The target was ArdR, an antirestriction protein from the Pseudomonas syringae group, and the binder was a nanobody. The site spanned strands rich in aromatic residues, together with neighboring helices and loops bearing many charged side chains.

Target sequence (possibly a single domain): MQQLIEALRSTAAKWRAGNLEYREGVVLIWQGAVYGWKDSLRDPSDENPGVYAVNETDHIFIAEGGDECNGAKCWVAAVLDNK

Starting nanobody: QVQLQESGGGLVAAGGSLRLSCAASGNFSSIAVYGWYRQAPGKERELVASINVPGRKKYADSVKGRFTISRDNAKNTVYLAMASLKPEDTAVYYCAAGLPYGSSLGVDDEKYYQYWGQGTQVTVSS

Predicted structure:
């Protein structure tokens, strides 16, 4: 969990460093690589279940529910479990 | 700096099948989504199908169950398999590609797609 969170944040930060005009919104990550950006955390049905989104303050979300044919049903905050 | 080339169009009888191909060249590793659009004479261009990097596929209601979009990453090629073709499917079919900068746009919006092929004619005879 912690290593995944750090990798997602690092990947998003590297993308934003090369794309400075895209400061807000969410960076979309699939299998460790950025594939898109959206101006807000919206329209989960446009994405596969399992896609990560990382916002400008390093909060991480995952697209959950649904399937490849219908897209995800919702965005869910990734919970950091330190227990 | 991405070039798209369609192929596979032609004349086919109603009920027949065709498979369109869209070969991508140039700096295509940055593409977030591929789409197939079509435009029949006197009509607005419409999205037929799209596929994004993770594999999320979308279809127009008029083609669901008959058309299938797919991607072969090894060949850098996107396909549109068309079955049970009808005369109303007659149109010029365009391949389109969008970059990861799809800000406020959904994949259904033509403005999301920065690169377009020249089009391939599909004619379905009755």
């Amino acid at each position: 969990m912690q290593q995944l969170i750090e990798a997602l944040r690092s990947t998003a930060a590297k993308w934003r460093a090369g794309n400075l005009e895209y400061r807000e919104g969410v960076v979309l990550i699939w299998q460790g690589a950025v594939y898109g950006w959206k101006d807000s955390l919206r329209d989960p049905s446009d994405e596969n279940p399992g896609v990560y989104a990382v916002n400008e303050t390093d909060h991480i979300f995952i697209a959950e529910g649904g399937d490849e044919c219908n897209g995800a049903k919702c965005w869910v905050a990734a919970v950091l479990d330190n227990k | 700096q991405v070039q798209l080339q369609e192929s596979g169009g032609g004349l086919v009888a109603a009920g027949g099948s065709l498979r369109l191909s869209c070969a991508a060249s140039g700096n295509f590793s940055s593409i977030a989504v591929y789409g197939w659009y079509r435009q029949a004479p006197g009509k607005e261009r419409e999205l037929v199908a799209s596929i994004n990097v993770p594999g999320r596929k979308k279809y127009a209601d008029s083609v669901k169950g008959r058309f299938t979009i797919s991607r072969d990453n090894a060949k850098n090629t996107v396909y549109l398999a068309m079955a049970s073709l009808k005369p109303e499917d007659t149109a010029v079919y365009y391949c389109a590609a969008g970059l990861p900068y799809g800000s406020s746009l959904g994949v259904d919006d033509e403005k999301y797609y920065q690169y377009w092929g020249q089009g391939t004619q599909v004619t379905v005879s009755s």

All structures and outcomes here came from computational prediction, and none was measured. Numbering is sequential along each chain, not an antibody scheme, and edits always refer to the binder.

At the start, the binder's CDR2 set P54 against target W30, Y35, N48 and V51. Binder R56 hydrogen bonded to the backbone of target S45, C69 and N70, and binder K58 formed a salt bridge with target D46. In CDR3, P100 lay along target Y35, G36 and W37, and Y101 rested on target W15 and Y22. Each design was built on and compared with the best so far, the incumbent.

## Design 1: N52->Y

With N52->Y, predicted binding was much weaker. The asparagine had hydrogen bonded to the backbone of target D46, whereas the tyrosine variant could not be placed reliably on the target. The ring may have been too bulky for this part of CDR2.

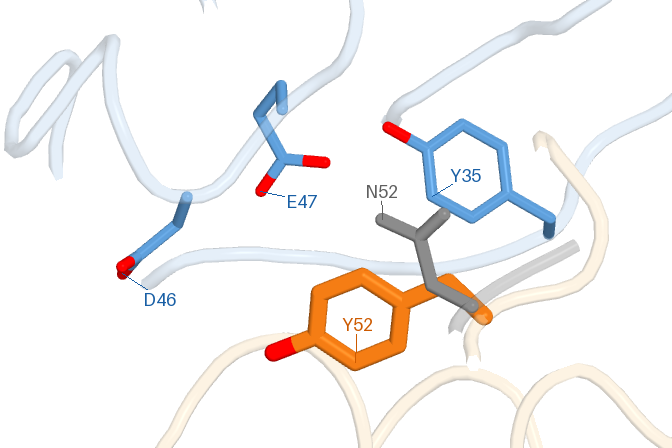
N52->Y near target Y35, D46 and E47, with the old side chain gray, the new one orange and target residues blue. Throughout, dashed lines are the polar contacts of just the one model drawn; a bond that most other predictions lack is treated as absent in the text.

## Design 2: R56->H

R56->H lowered predicted affinity. Histidine kept the hydrogen bond to the target's S45 backbone and added one to its E68 backbone, but lost those to C69 and N70, along with packing on G71. It probably could not match arginine's reach across these loops.

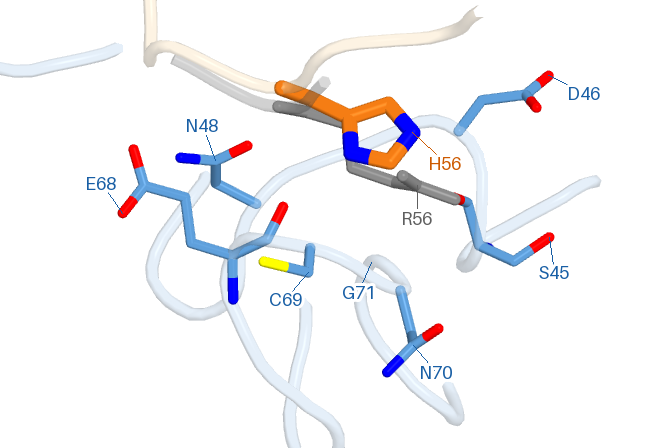
R56->H among target S45, D46, N48 and E68 through G71.

## Design 3: G102->Q

G102->Q left computed binding about the same, and the starting design remained the incumbent. This CDR3 glycine had only grazed target W37, and glutamine found no lasting partner. A new backbone hydrogen bond between binder K57 and target E68 brought no evident net gain.

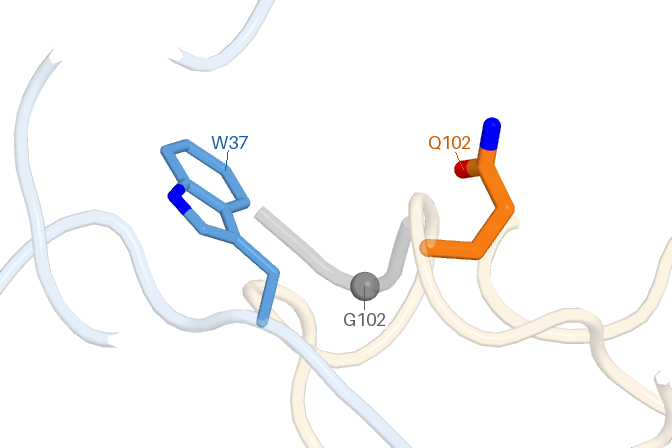
G102->Q beside target W37.

## Design 4: N52->T

Computed binding went up with N52->T, which became the incumbent. Threonine gave up the hydrogen bond to target D46 and made no stable contact itself, so the benefit was probably indirect, perhaps from a small branched residue reshaping CDR2.

Binder R56 now packed against target N48 instead of hydrogen bonding to it, binder K57 gained a backbone bond with target E68, and binder S104 settled against target W37. Binder V53 and Y101 lost their packing on target Y35 and W15, respectively.

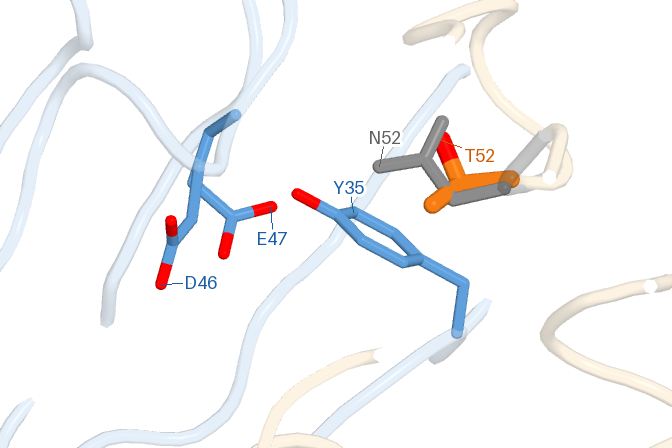
N52->T near target Y35, D46 and E47.

## Design 5: L105->R

The L105->R design was expected to be a weaker binder. Neither side chain held a contact with the target, but binder P100 and S104 lost their backbone hydrogen bonds to target W37. That suggested the edit had unsettled CDR3 along the target strand.

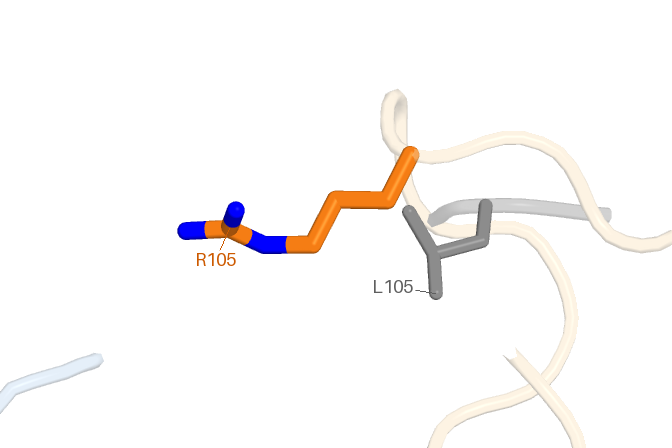
L105->R, with no target residue close enough to draw.

## Design 6: P100->L

Predicted binding was weaker after P100->L. Leucine reached the rings of target W15 and Y22 but gave up proline's contact with target Y35 and backbone bond with W37. Binder Y101 moved from target Y22 to L28 and Y35, and CDR2 lost contacts with target N48 and E68. The new hydrophobic packing apparently did not cover those costs.

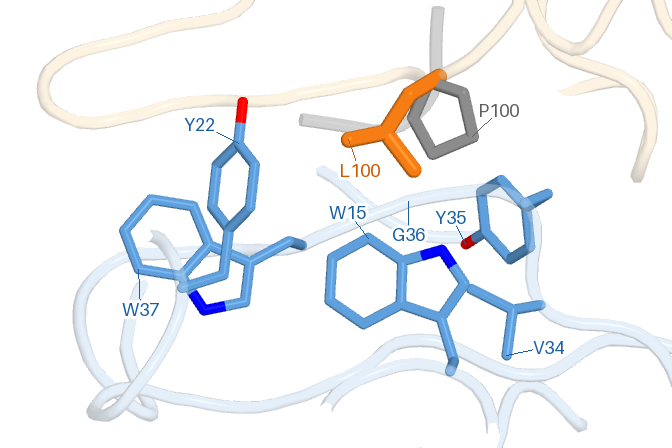
P100->L with target W15, Y22 and V34 through W37.

## Design 7: V53->T + G102->R

V53->T + G102->R sent computed binding down. Threonine, like valine, only brushed target W30 and Y35, and arginine just reached target Y22 and W37. Binder P100 lost its hold on target G36 and W37, and binder Y101 left target Y22. Disturbance of CDR3 was a plausible cause, though the edits' effects could not be separated.

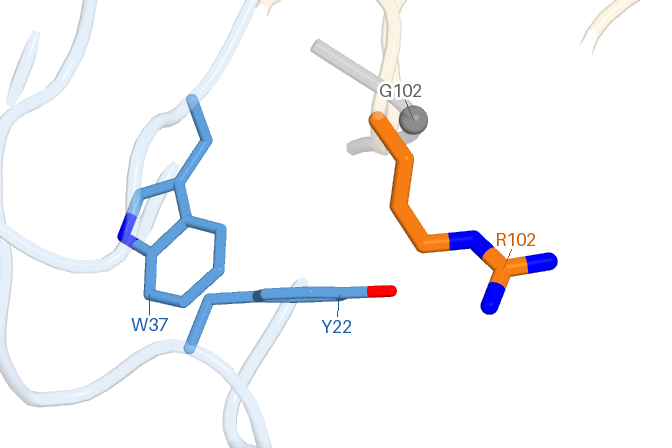
G102->R beside target Y22 and W37.

## Design 8: R56->N + K57->N + Y101->H + S104->Q

Predicted affinity was far lower with R56->N + K57->N + Y101->H + S104->Q, and no dependable pose emerged. Binder R56 had been central to the CDR2 contacts, while binder S104 had hydrogen bonded to target W37, D39 and R42. Both loops may have lost an anchor at once.

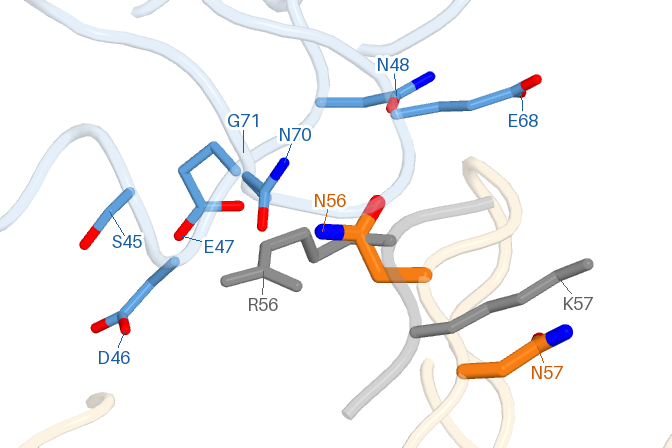
R56->N + K57->N near target S45 through N48, E68, N70 and G71.

## Design 9: V53->I + P54->D + R56->Q + S104->R

For V53->I + P54->D + R56->Q + S104->R, computed binding fell sharply. The binder's placement was too uncertain to read contacts from. Besides replacing binder R56 and S104, this design put a charge where proline had met target W30, Y35 and V51, probably a poor environment for a carboxylate.

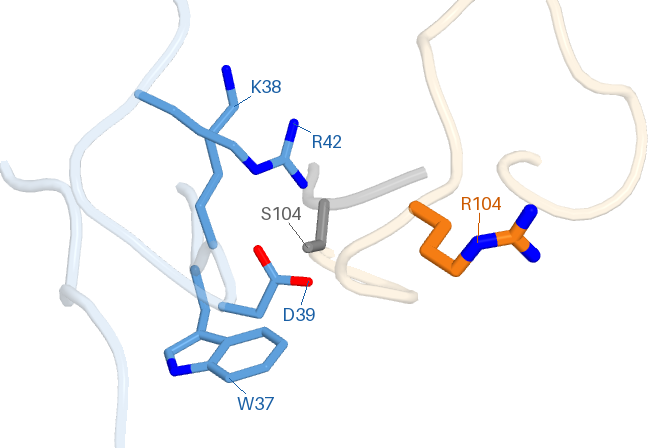
S104->R, laid onto the incumbent's pose, with target W37, K38, D39 and R42.

## Design 10: P54->N + Y101->F

P54->N + Y101->F was expected to give a much weaker binder, and it yielded no trustworthy complex. Phenylalanine removed only a hydroxyl from the ring lying on target Y22, while asparagine replaced a rigid, nonpolar residue against target W30 and Y35. Chemistry made the proline edit the likelier cause, but it was not tested alone.

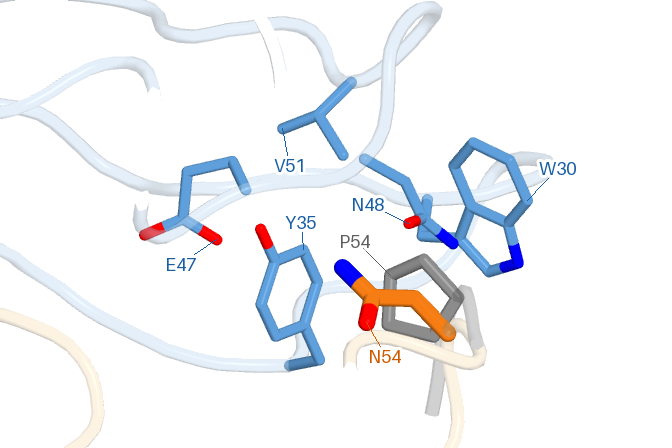
P54->N with target W30, Y35, E47, N48 and V51.

## Design 11: R56->S

R56->S alone made predicted binding far weaker, leaving no reliable pose. Arginine had bonded to the backbone of target S45, C69 and N70 while lying along D46 through N48. Serine was presumably too short to bridge those segments, consistent with the milder loss for the larger histidine.

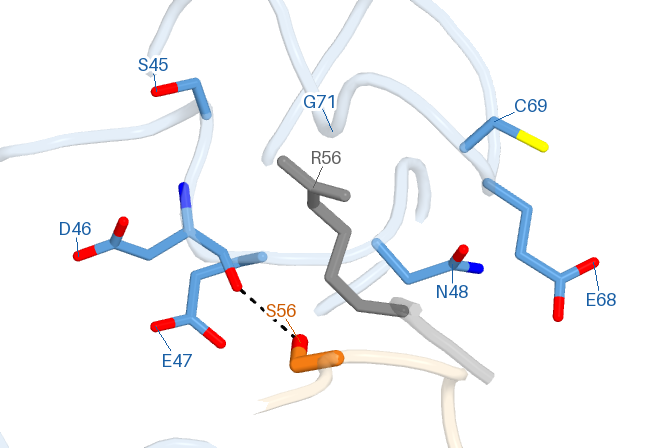
R56->S among target S45 through N48, E68, C69 and G71.

## Design 12: S103->Q

Predicted affinity was lower with S103->Q. Serine had fitted against target G36, whereas glutamine only skimmed that residue and its surroundings. Neighboring binder S104 lost hydrogen bonds to target R42 and the D39 backbone, as though the longer side chain had nudged the loop away.

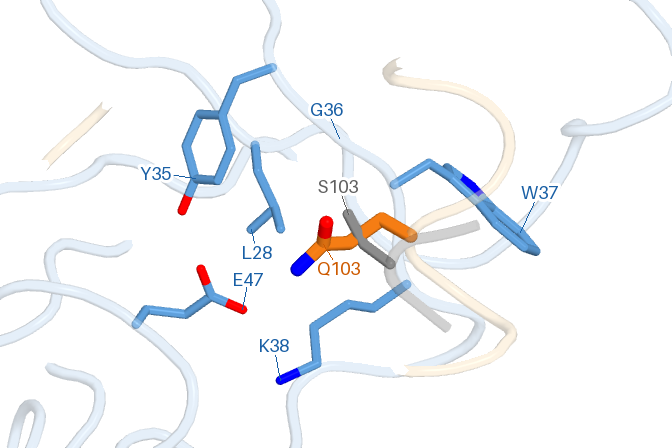
S103->Q with target L28, Y35 through K38, and E47.

## Design 13: S103->G + S104->L

Computed binding went down with S103->G + S104->L. Binder G102 and G103 took up backbone bonds with target W37, while binder P100 lost its own. Leucine leaned on target D39 but kept none of the hydrogen bonds of binder S104, likely a poor trade on such a polar surface.

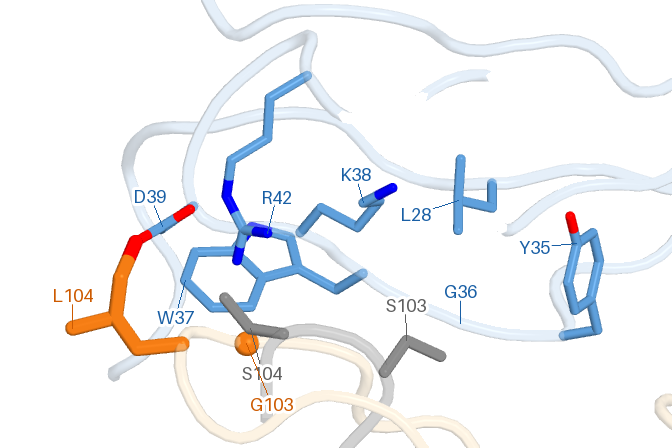
S103->G + S104->L with target L28, Y35 through D39, and R42.

## Design 14: V53->T + P100->L + L105->R + G106->T

With V53->T + P100->L + L105->R + G106->T, predicted binding was much stronger, and these edits joined N52->T in the incumbent. Binder T52 and T53 both packed against target Y35. Binder L100 met target W15 and Y22, and binder Y101 again shifted to target L28 and the Y35 backbone. Binder R105, unlike the leucine before it, engaged target D39 through a salt bridge and a backbone hydrogen bond, despite lying against the like-charged target R42. Binder T106 made no lasting contact.

P100->L and L105->R had each lowered predicted affinity alone, as had the pair containing V53->T. The combination may have allowed a CDR3 shape that reached the aromatic and acidic patches together, but no single edit could be credited.

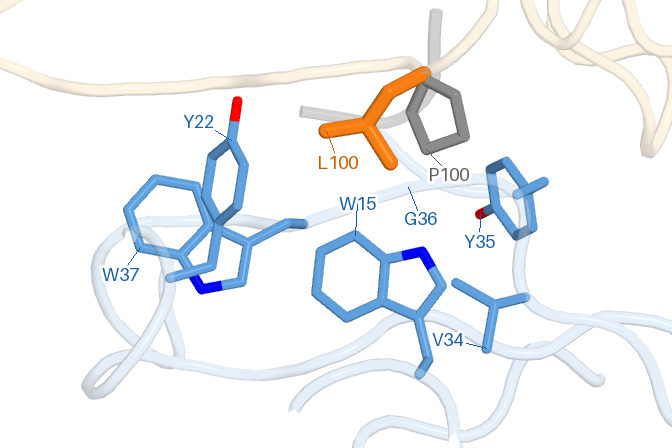
P100->L with target W15, Y22 and V34 through W37.

## Design 15: F28->T + G102->R

F28->T + G102->R weakened predicted binding. Arginine packed against target Y22 and W37, where glycine had hardly touched, yet binder R56 lost its hydrogen bond and packing with target N70. Binder position 28, in CDR1, held no target contact before or after, so any cost there was probably to the nanobody's own loop structure.

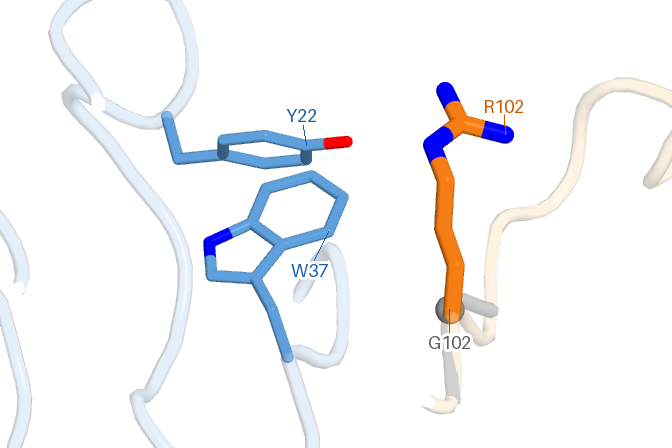
G102->R beside target Y22 and W37.

## Design 16: G102->R + Q114->D

Predicted affinity was higher for G102->R + Q114->D, and both edits passed into the incumbent. Arginine now lay against target Y22 and hydrogen bonded to it, a pairing that suits a flat guanidinium group and a phenol ring. Binder T52 lost its packing on target Y35.

Neither residue at binder position 114 engaged the target, so contacts did not explain its role. Since G102->R had also appeared in designs with weaker predicted binding, its value seemed to depend on the accompanying edits.

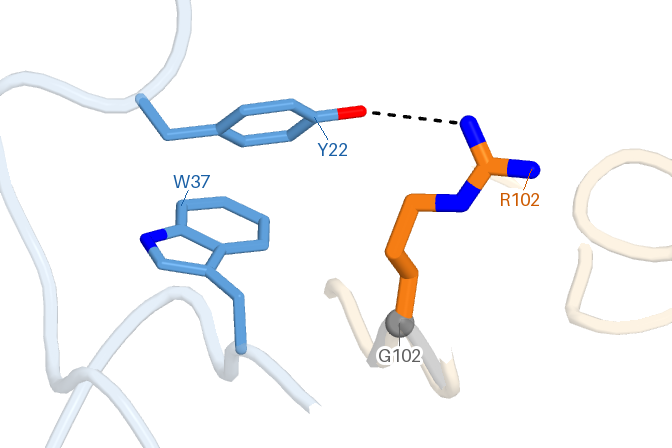
G102->R with target Y22 and W37.

## Design 17: R102->T + S103->G

R102->T + S103->G drove computed binding far down. Threonine still touched target Y22 but lost the hydrogen bond. In the incumbent, binder S103 had come to bond with target W37, D39 and R42, and glycine kept only the W37 link. Binder R105 also lost its salt bridge to target D39, suggesting that the loop had loosened beyond the edited positions.

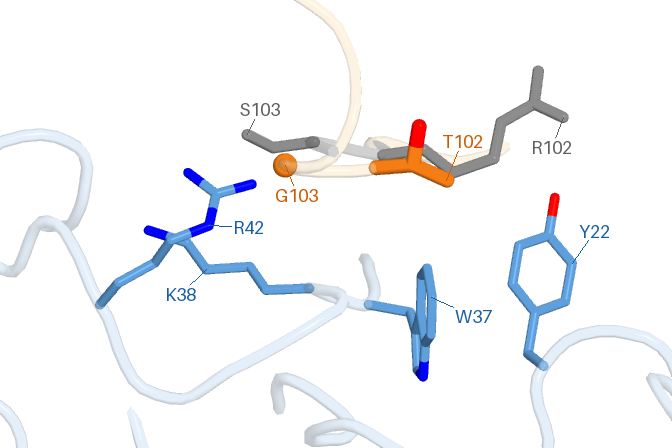
R102->T + S103->G with target Y22, W37, K38 and R42.

## Design 18: T53->G + S103->G + R105->L + V107->T

The T53->G + S103->G + R105->L + V107->T design was expected to be a far weaker binder. Binder G53 no longer packed against target Y35, binder G103 lost serine's hydrogen bonds, and binder L105 could not pair with target D39. Binder R102 also left target Y22, while position 107 stayed out of contact. New bonds to target D46 apparently did not compensate.

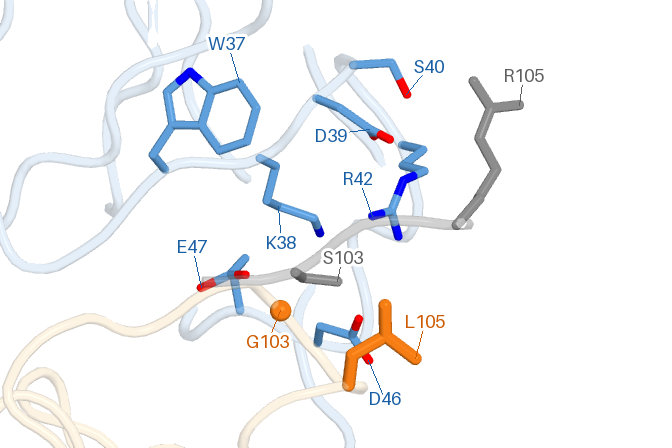
S103->G + R105->L with target W37 through S40, R42, D46 and E47.

## Design 19: S103->D

Predicted affinity was much lower after S103->D. Aspartate gained a salt bridge with target R42 but lost serine's backbone bonds to target W37 and D39. Binder K58 also lost its salt bridge with target D46, and binder Y101 its packing on target L28. A small residue that let the backbones pair seemed to matter more than matching the nearby charge.

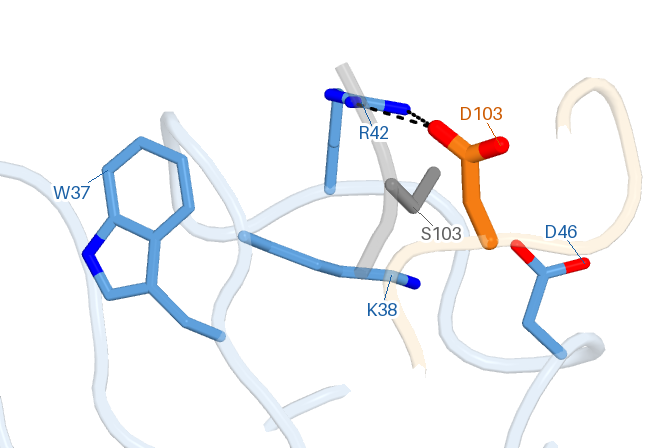
S103->D with target W37, K38, R42 and D46.

## What the predictions favored

The best overall was design 16, with predicted binding much stronger than the start. It carried N52->T + V53->T + P100->L + G102->R + L105->R + G106->T + Q114->D, and its interface was modelled with confidence.

Final nanobody: QVQLQESGGGLVAAGGSLRLSCAASGNFSSIAVYGWYRQAPGKERELVASITTPGRKKYADSVKGRFTISRDNAKNTVYLAMASLKPEDTAVYYCAAGLLYRSSRTVDDEKYYDYWGQGTQVTVSS

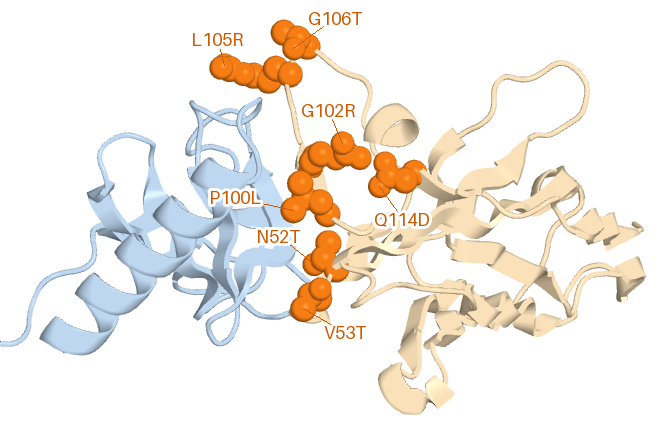
The final complex, with the target pale blue, the binder pale orange and side chains that differ from the start as orange spheres.

In the binder's CDR2, the predictions favored a compact threonine at 52, proline at 54 against the target's W30 and Y35, and a long arginine at 56 to reach the target's backbone. Binder T53 added packing on target Y35, and the unedited K58 paired with target D46.

In CDR3, they favored hydrophobic L100 against target W15 and Y22, aromatic Y101 along the target's Y35 strand, and small, polar S103 bonding to target W37, D39 and R42, with serine also retained at 104. Binder R102 and R105 suited target Y22 and D39, but these arginines and L100 were favored only in combination with other edits.

The predictions argued against a bulky ring at binder position 52, shorter side chains at 56, and glutamine or aspartate at 103. Polar replacements at 54, glycine at 103 and larger residues at 104 also accompanied weaker predicted binding, though none was tested alone.